The target is a bacterial helix-turn-helix domain protein.

Target sequence: MNPDTQYLSHRLDAIEKKLDTLIQASAEREMNEWITTKDALALMSVSDRQLTRLISSGVIHGEAIRNVGTVKSPRYRYHRSRLLKQWLKRAPLPQ

Starting minibinder sequence: SAIASILRKYVDYELEDIKDDDKIIEELQDPEFKKELVDNIIKNVLPMLPKKLRKYAEKPGNLASLKKYASSRIDEKLKEMLARNA

Predicted complex (target, then binder):
């Protein structure tokens, strides 16, 4: 094995480790976007009842809310950035 | 692997909230409940992965291995929770 091949192999290993670290950091940032109901209420400065109405009316929907529990024991999480985006763009309530 | 590390951190992160919840500790001992929880964990983790890595993880053999890994990590956390309460 010549020295250039060893050098390139070592550099590729180092690059792969860096990519793994960056992928993990990116996943951790996305994981941290998903907050509890308590934190969502605090973020929006609304009551639980107000958040429930925003969900039932469709203002908060889709990719801003997920169930991380089960159907029988639901545990809701809210995506911080998407939640705020939907709330700040909110339309008047239907009437 | 990066996939396994992300999955482990996600399981640990989601179970941290419930470590003192006796209802959830009881539910985790139910195999059907655990299976549904594992399925939900995988569903939530896969979109966090880059597309090529996600496609790799979604292959049936690899997916089964990730589900087994998640299930085992839940069992480890459950064992820790029960030991603390003993």
């Amino acid at each position: 094995m010549n020295p250039d091949t060893q050098y390139l192999s070592h550099r590729l290993d180092a690059i792969e480790k860096k990519l793994d670290t960056l992928i993990q950091a990116s996943a951790e940032r996305e994981m941290n976007e998903w907050i509890t109901t308590k934190d969502a209420l605090a973020l929006m400065s609304v009551s639980d009842r107000q958040l429930t109405r925003l969900i039932s009316s469709g203002v908060i929907h889709g990719e801003a809310i997920r169930n991380v529990g089960t159907v029988k024991s639901p545990r809701y999480r809210y995506h911080r950035s998407r939640l705020l985006k939907q709330w700040l763009k909110r339309a008047p309530l239907p009437q | 692997s990066a996939i396994a590390s992300i999955l482990r951190k996600y399981v640990d992160y989601e179970l941290e909230d419930i470590k003192d919840d006796d209802k959830i500790i009881e539910e985790l001992q139910d195999p059907e409940f655990k299976k549904e929880l594992v399925d939900n964990i995988i569903k939530n983790v896969l979109p966090m992965l880059p597309k090529k890595l996600r496609k790799y993880a979604e292959k049936p053999g690899n997916l089964a291995s990730l589900k087994k890994y998640a299930s085992s990590r839940i069992d480890e956390k459950l064992k820790e929770m029960l030991a603390r309460n003993a």

Nothing here has been measured in the laboratory: every structure and every effect on binding is a computed prediction.

Val11 sits in the binder's first helix, and its contacts are unknown because the starting design cannot be placed reliably on the target. After Val11Ile, how well does the design bind? Probably better than before, and it becomes the running best. The binder now has a defined position, yet Ile11 makes no lasting contact with the target. The benefit may be indirect, with the extra carbon improving the binder's own packing.

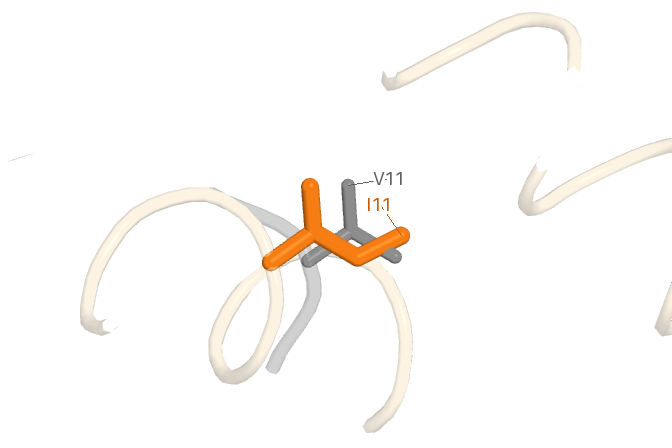
Val11Ile, with the old side chain in gray and the new one in orange; target residues, blue in these close-ups, are too distant to appear here. In every panel, a dashed line is a polar contact in that particular model; the text follows the consensus of the predictions, so the two can differ.

Glu27, in the binder's second helix, hydrogen-bonds to Ser73 in a target loop. Would Glu27Arg help or hurt binding? It is predicted to hurt badly, and no reliable docking remains. Arginine is longer, carries the opposite charge and donates hydrogen bonds where glutamate accepts them, so it probably cannot reproduce the link to the serine.

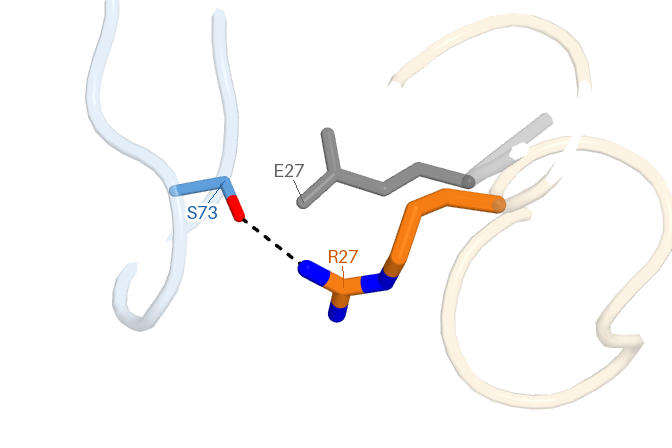
Glu27Arg beside the target's Ser73.

Binder Glu14, in the first helix, rests against the target's Val68 and forms a salt bridge with its Arg77. How does Glu14Val compare with the running best? Its predicted affinity falls far short, and the binding geometry becomes uncertain. Valine might seem a good neighbor for Val68, but it likely has too little reach, and it offers Arg77 no countercharge.

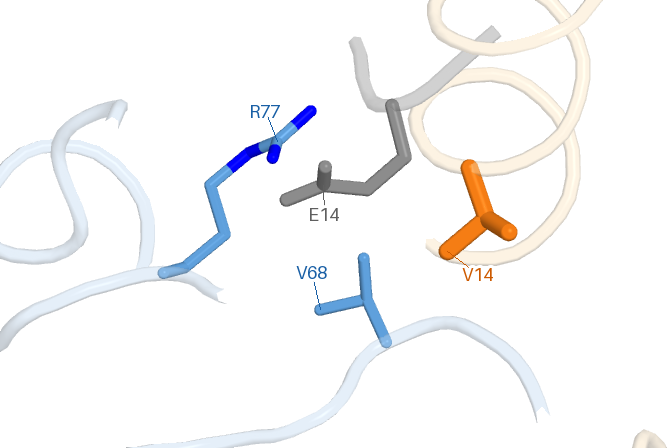
Glu14Val with the target's Val68 and Arg77.

Leu53, in the binder's fourth helix, lies against Ile23 on a target helix. What happens to binding if the next trial introduces Leu53Met? In the prediction it stays about level, so the running best keeps leucine. Met53 also touches Ile23, although binder Ile6 loses its contact with that residue. One medium-sized hydrophobic side chain apparently serves about as well as the other here.

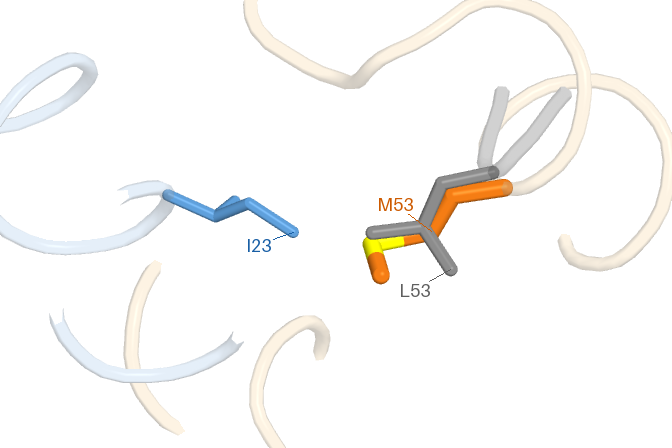
Leu53Met next to the target's Ile23.

Binder Ala2, in the first helix, touches the target's Asp20. In the binder's third helix, Glu36 lies along the target's Thr70 and hydrogen-bonds to the backbone of Val71, while Leu37 covers target Gly69. True or false: Ala2Val/Glu36Asp/Leu37Val would impair recognition? True, predicted recognition is severely impaired, and the binder has no dependable placement. Shortening two side chains that meet the same target loop could loosen the hold on it, but this trial cannot single out any one substitution.

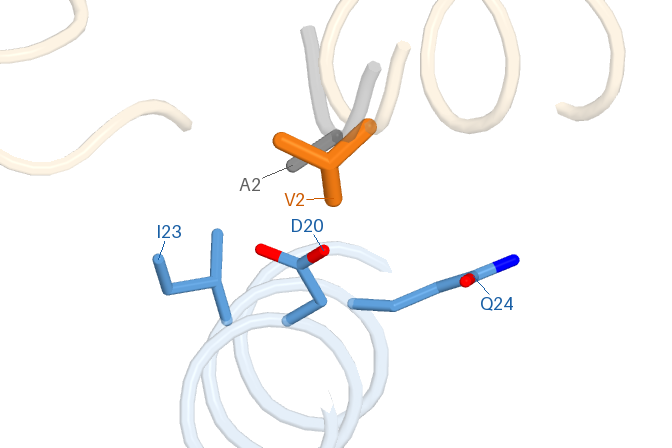
Ala2Val, one of the three substitutions, with the target's Asp20, Ile23 and Gln24.

Now take binder Glu36 alone, with its contact to the target's Thr70 and its bond to the Val71 backbone. Is Glu36Tyr expected to keep, gain or lose binding? It is likely to lose a great deal, with no trustworthy complex emerging. A flexible chain ending in a carboxylate may be what reaches that backbone, and neither a bulky ring nor the shorter aspartate would present the same geometry.

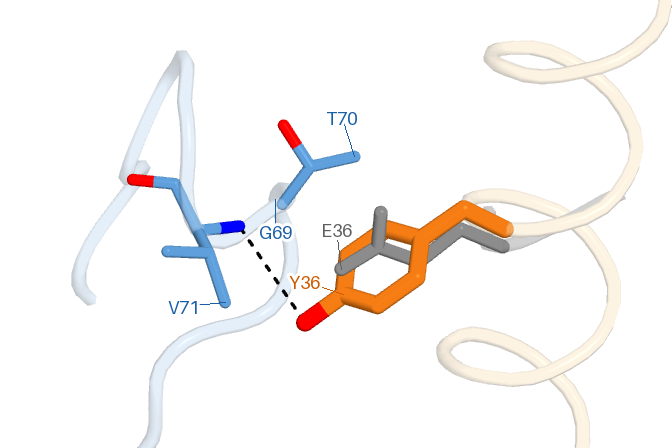
Glu36Tyr by the target's Gly69, Thr70 and Val71.

Lys9, within the binder's first helix, makes a salt bridge with the target's Glu28 and leans on its Met31. How well does the design bind after Lys9Pro? Probably far less well, and its position on the target is now unresolved. Proline removes the charge and also lacks the backbone NH needed for helical hydrogen bonding, so it may distort a helix that supplies much of the interface.

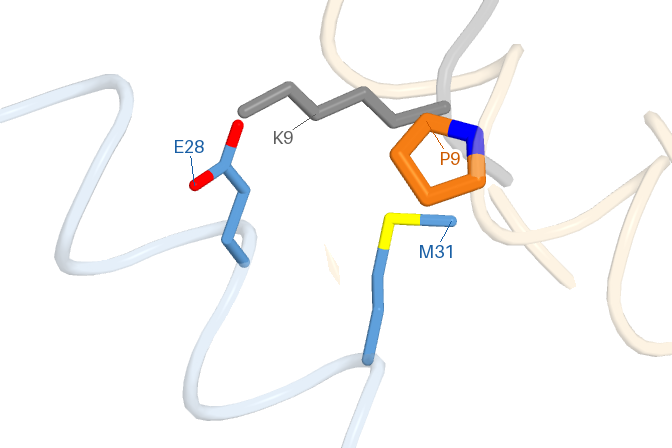
Lys9Pro with the target's Glu28 and Met31.

Next along that helix, binder Tyr10 nestles against the target's Met31 and Arg66. Would Tyr10Phe hurt or help? It is predicted to hurt greatly, leaving the docking in doubt. Only a hydroxyl has gone, and no hydrogen bond from it to the target was apparent, so the contacts do not explain the loss.

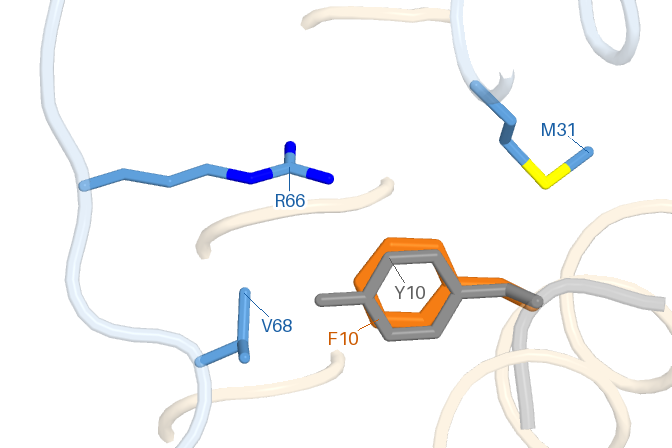
Tyr10Phe among the target's Met31, Arg66 and Val68.

Met48, in the binder's third helix, touches the target's Met31. How does Met48Phe compare with the running best? It outperforms it in predicted affinity and takes its place. Phe48 spreads across the target's Ala27, Glu30, Met31 and Trp34. Elsewhere, binder Asp17 gains a salt bridge with target Arg75, and binder Lys9 leaves Met31. The broad, rigid ring probably covers this largely nonpolar patch more fully than slender methionine can.

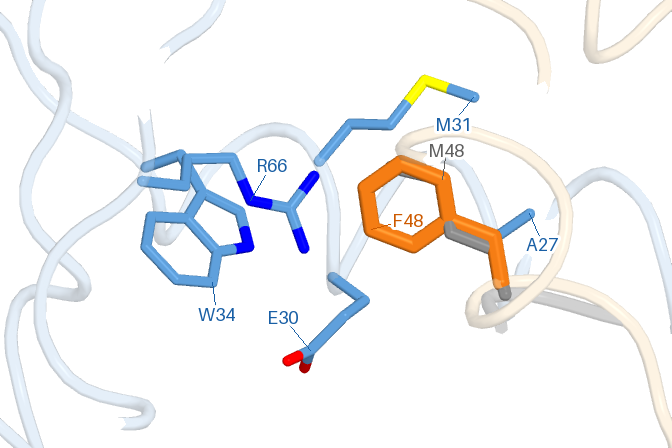
Met48Phe with the target's Ala27, Glu30, Met31, Trp34 and Arg66.

Return to binder Ala2 and its contact with the target's Asp20. What happens to binding with Ala2Val alone? Predicted binding increases, and the substitution joins the running best. Val2 keeps Asp20 and also reaches target Ile23, a plausible hydrophobic gain. Binder Ser5 trades packing against target Gln24 for a hydrogen bond to it, while binder Lys9 loses its salt bridge to target Glu28. The earlier triple's loss therefore more likely came from Glu36Asp, Leu37Val or both, although the background has changed since then.

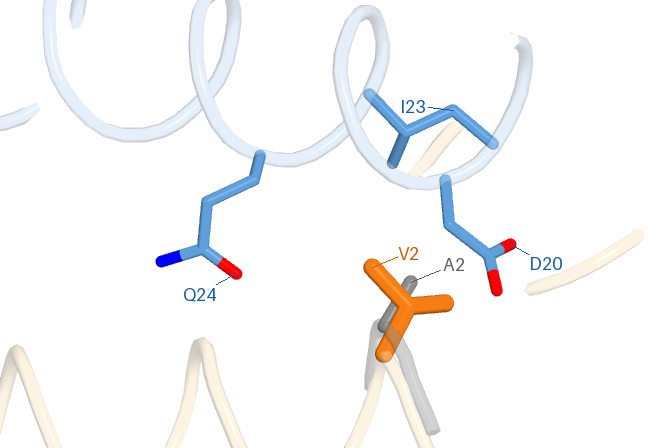
Ala2Val near the target's Asp20, Ile23 and Gln24.

Pro50, in a binder loop, also sits against the target's Ile23. True or false: Pro50Glu would improve recognition? False, the prediction is for much poorer recognition, without a settled binding position. Proline offers a nonpolar ring and restrains the backbone. Glutamate likely forfeits both advantages while bringing a charge next to a hydrophobic residue.

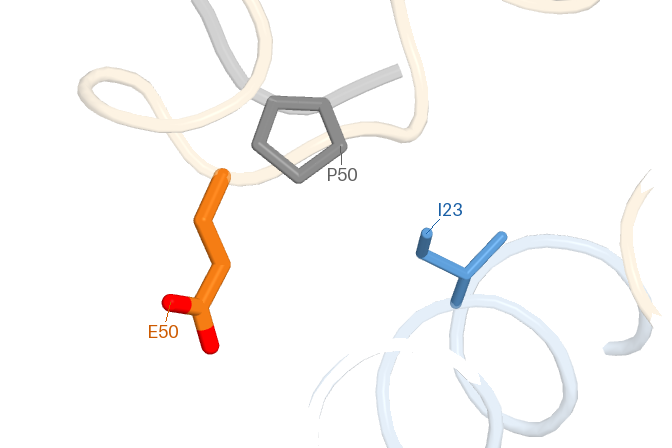
Pro50Glu beside the target's Ile23.

Binder Glu27 still hydrogen-bonds to the target's Ser73. Is Glu27Trp expected to keep, gain or lose binding? It is likely to lose heavily, and the complex can no longer be modelled with confidence. Tryptophan, like arginine, is larger and lacks an oxygen to accept the bond, suggesting that added bulk is no replacement for this polar contact.

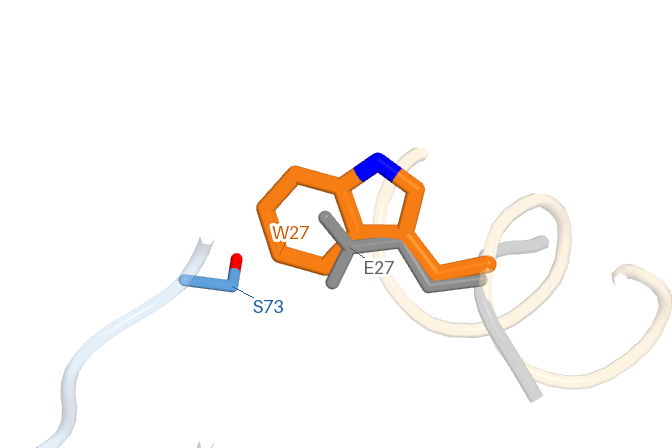
Glu27Trp, overlaid on the earlier design's pose, with the target's Ser73.

Ile6, in the binder's first helix, fits against Gln24, Ala27 and Met31 of the target helix. After Ile6Tyr, how well does the design bind? Probably much less well, and no clear arrangement of the two proteins survives. The space between the helices may be shaped for isoleucine, leaving a long ring with a polar tip unable to fit.

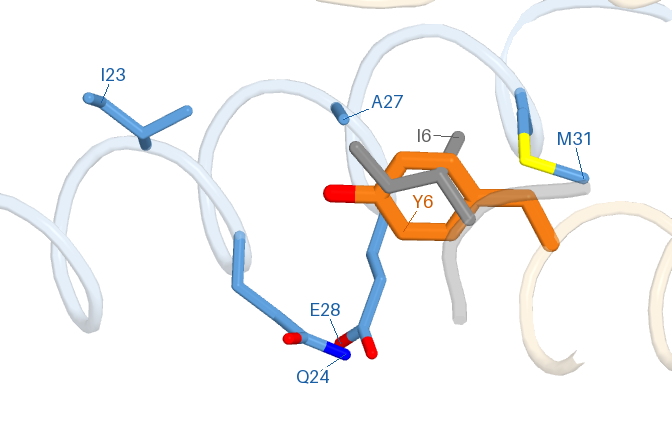
Ile6Tyr with the target's Ile23, Gln24, Ala27, Glu28 and Met31.

Consider again binder Pro50, the loop residue resting on the target's Ile23. Would Pro50Ala help or hurt? It is predicted to hurt severely, with the binder's placement again uncertain. Alanine is uncharged, so charge alone cannot account for both results at this position. The shared cause is more likely the loss of proline's ring, whether for its contact or for its hold on the loop.

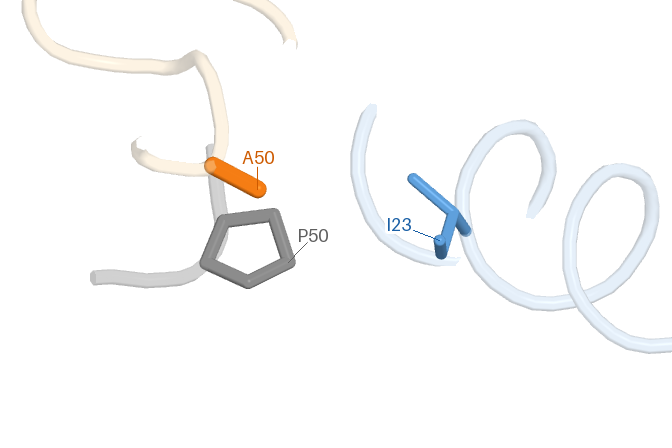
Pro50Ala next to the target's Ile23.

Binder Ile6 remains against the target's Gln24, Ala27 and Met31. How does Ile6Ala compare with the running best? It falls well short in predicted affinity and yields no convincing docking. A methyl group probably leaves a gap where tyrosine would crowd, so the site appears to need a hydrophobic side chain close to isoleucine in size.

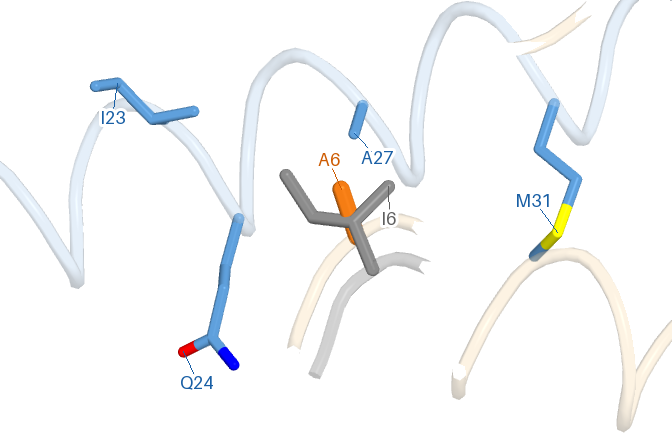
Ile6Ala with the target's Ile23, Gln24, Ala27 and Met31.

In the binder's first helix, Ser5 hydrogen-bonds to the target's Gln24, Tyr13 grazes its Asn32 and Trp34, and Ile18 lies against its Arg75. What happens to binding with Ser5Asn/Tyr13Arg/Ile18Val? It is predicted to increase, and all three substitutions enter the running best. Asn5 only brushes Gln24, Arg13 lightly meets target Met31 and Asn32, and Val18 stays against Arg75. These contacts offer no evident reason for the gain, and no single substitution can be credited.

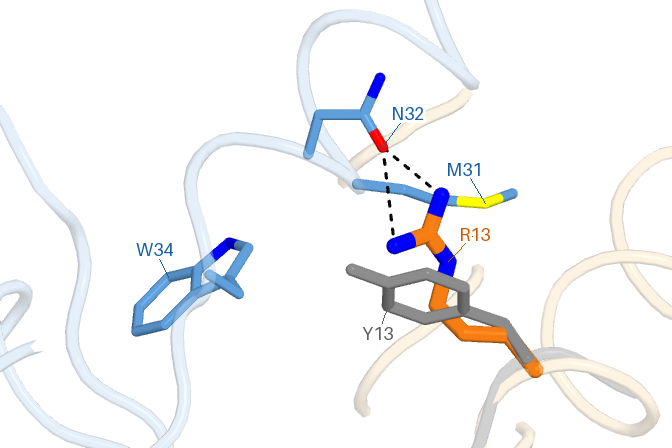
Tyr13Arg, one of the three substitutions, with the target's Met31, Asn32 and Trp34.

Binder Glu27 bonds to the target's Ser73 and binder Leu37 covers its Gly69, while Pro47, in the binder's third helix, has no consistent target partner. True or false: Glu27Gln/Leu37Thr/Pro47Lys would impair recognition? True, predicted recognition drops sharply, and the running best stands. Gln27 only skims Ser73, Thr37 has no stable contact, and Lys47 brings a positive charge near the target's Arg66. Other contacts vanish too: binder Ile6 with target Met31, binder Glu14 with target Val68, and the backbone hydrogen bond between binder Asn44 and target Arg66. A weaker grip on the loop and charge repulsion could both contribute, but their shares cannot be separated.

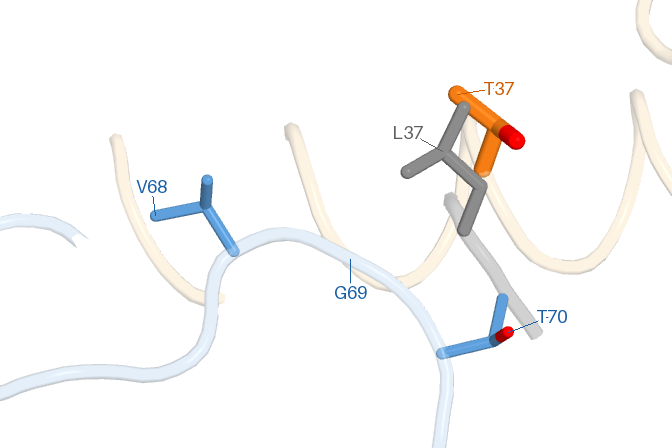
Leu37Thr, one of the three substitutions, with the target's Val68, Gly69 and Thr70.

The best design overall carries Ala2Val/Ser5Asn/Val11Ile/Tyr13Arg/Ile18Val/Met48Phe. It is predicted to bind far better than the start, and its interface is modelled with confidence.

Final sequence: SVIANILRKYIDRELEDVKDDDKIIEELQDPEFKKELVDNIIKNVLPFLPKKLRKYAEKPGNLASLKKYASSRIDEKLKEMLARNA

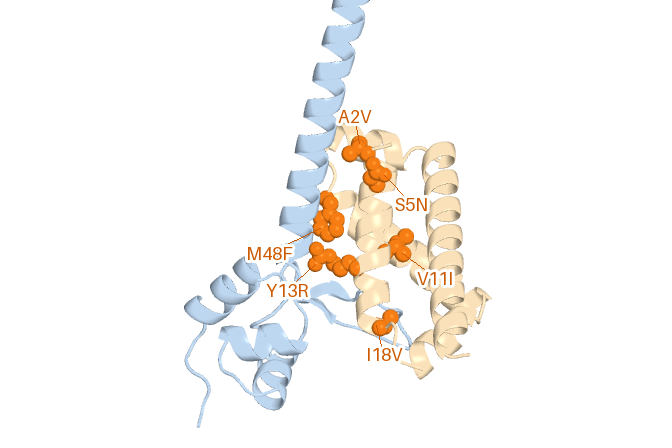
The final complex, with the target in pale blue, the binder in pale orange and side chains that differ from the start as orange spheres.

What, then, does this target want? Along its helix, the predictions favor well-fitted nonpolar side chains. Binder Val2, Pro50 and Leu53 gather around target Ile23, with methionine an acceptable alternative at 53. Binder Ile6 and Tyr10 meet target Met31, and Phe48 extends the cover to Trp34. Away from the interface, isoleucine is favored over valine at binder position 11.

For the target's charged residues, the predictions favor opposite charges: in the final model, binder Lys9 pairs with Glu28, and binder Glu14 and Asp17 with Arg77. On the target's strand and loop from Arg66 to Ser73, they favor precise hydrogen bonds, from binder Glu27 to Ser73 and binder Glu36 to the Val71 backbone. Binder Asn40 and Asn44 also bond to the target backbone there, and binder Phe33 and Leu37 lie against the loop, although none of these was tested alone.

The predictions disfavor replacing the binder's glutamates at 14, 27 and 36, greatly enlarging or shrinking Ile6, removing Tyr10's hydroxyl, giving up Pro50 and putting proline at position 9. More tentatively, since the evidence comes from combined substitutions, they argue against shortening Leu37 or placing a positive charge beside the target's Arg66.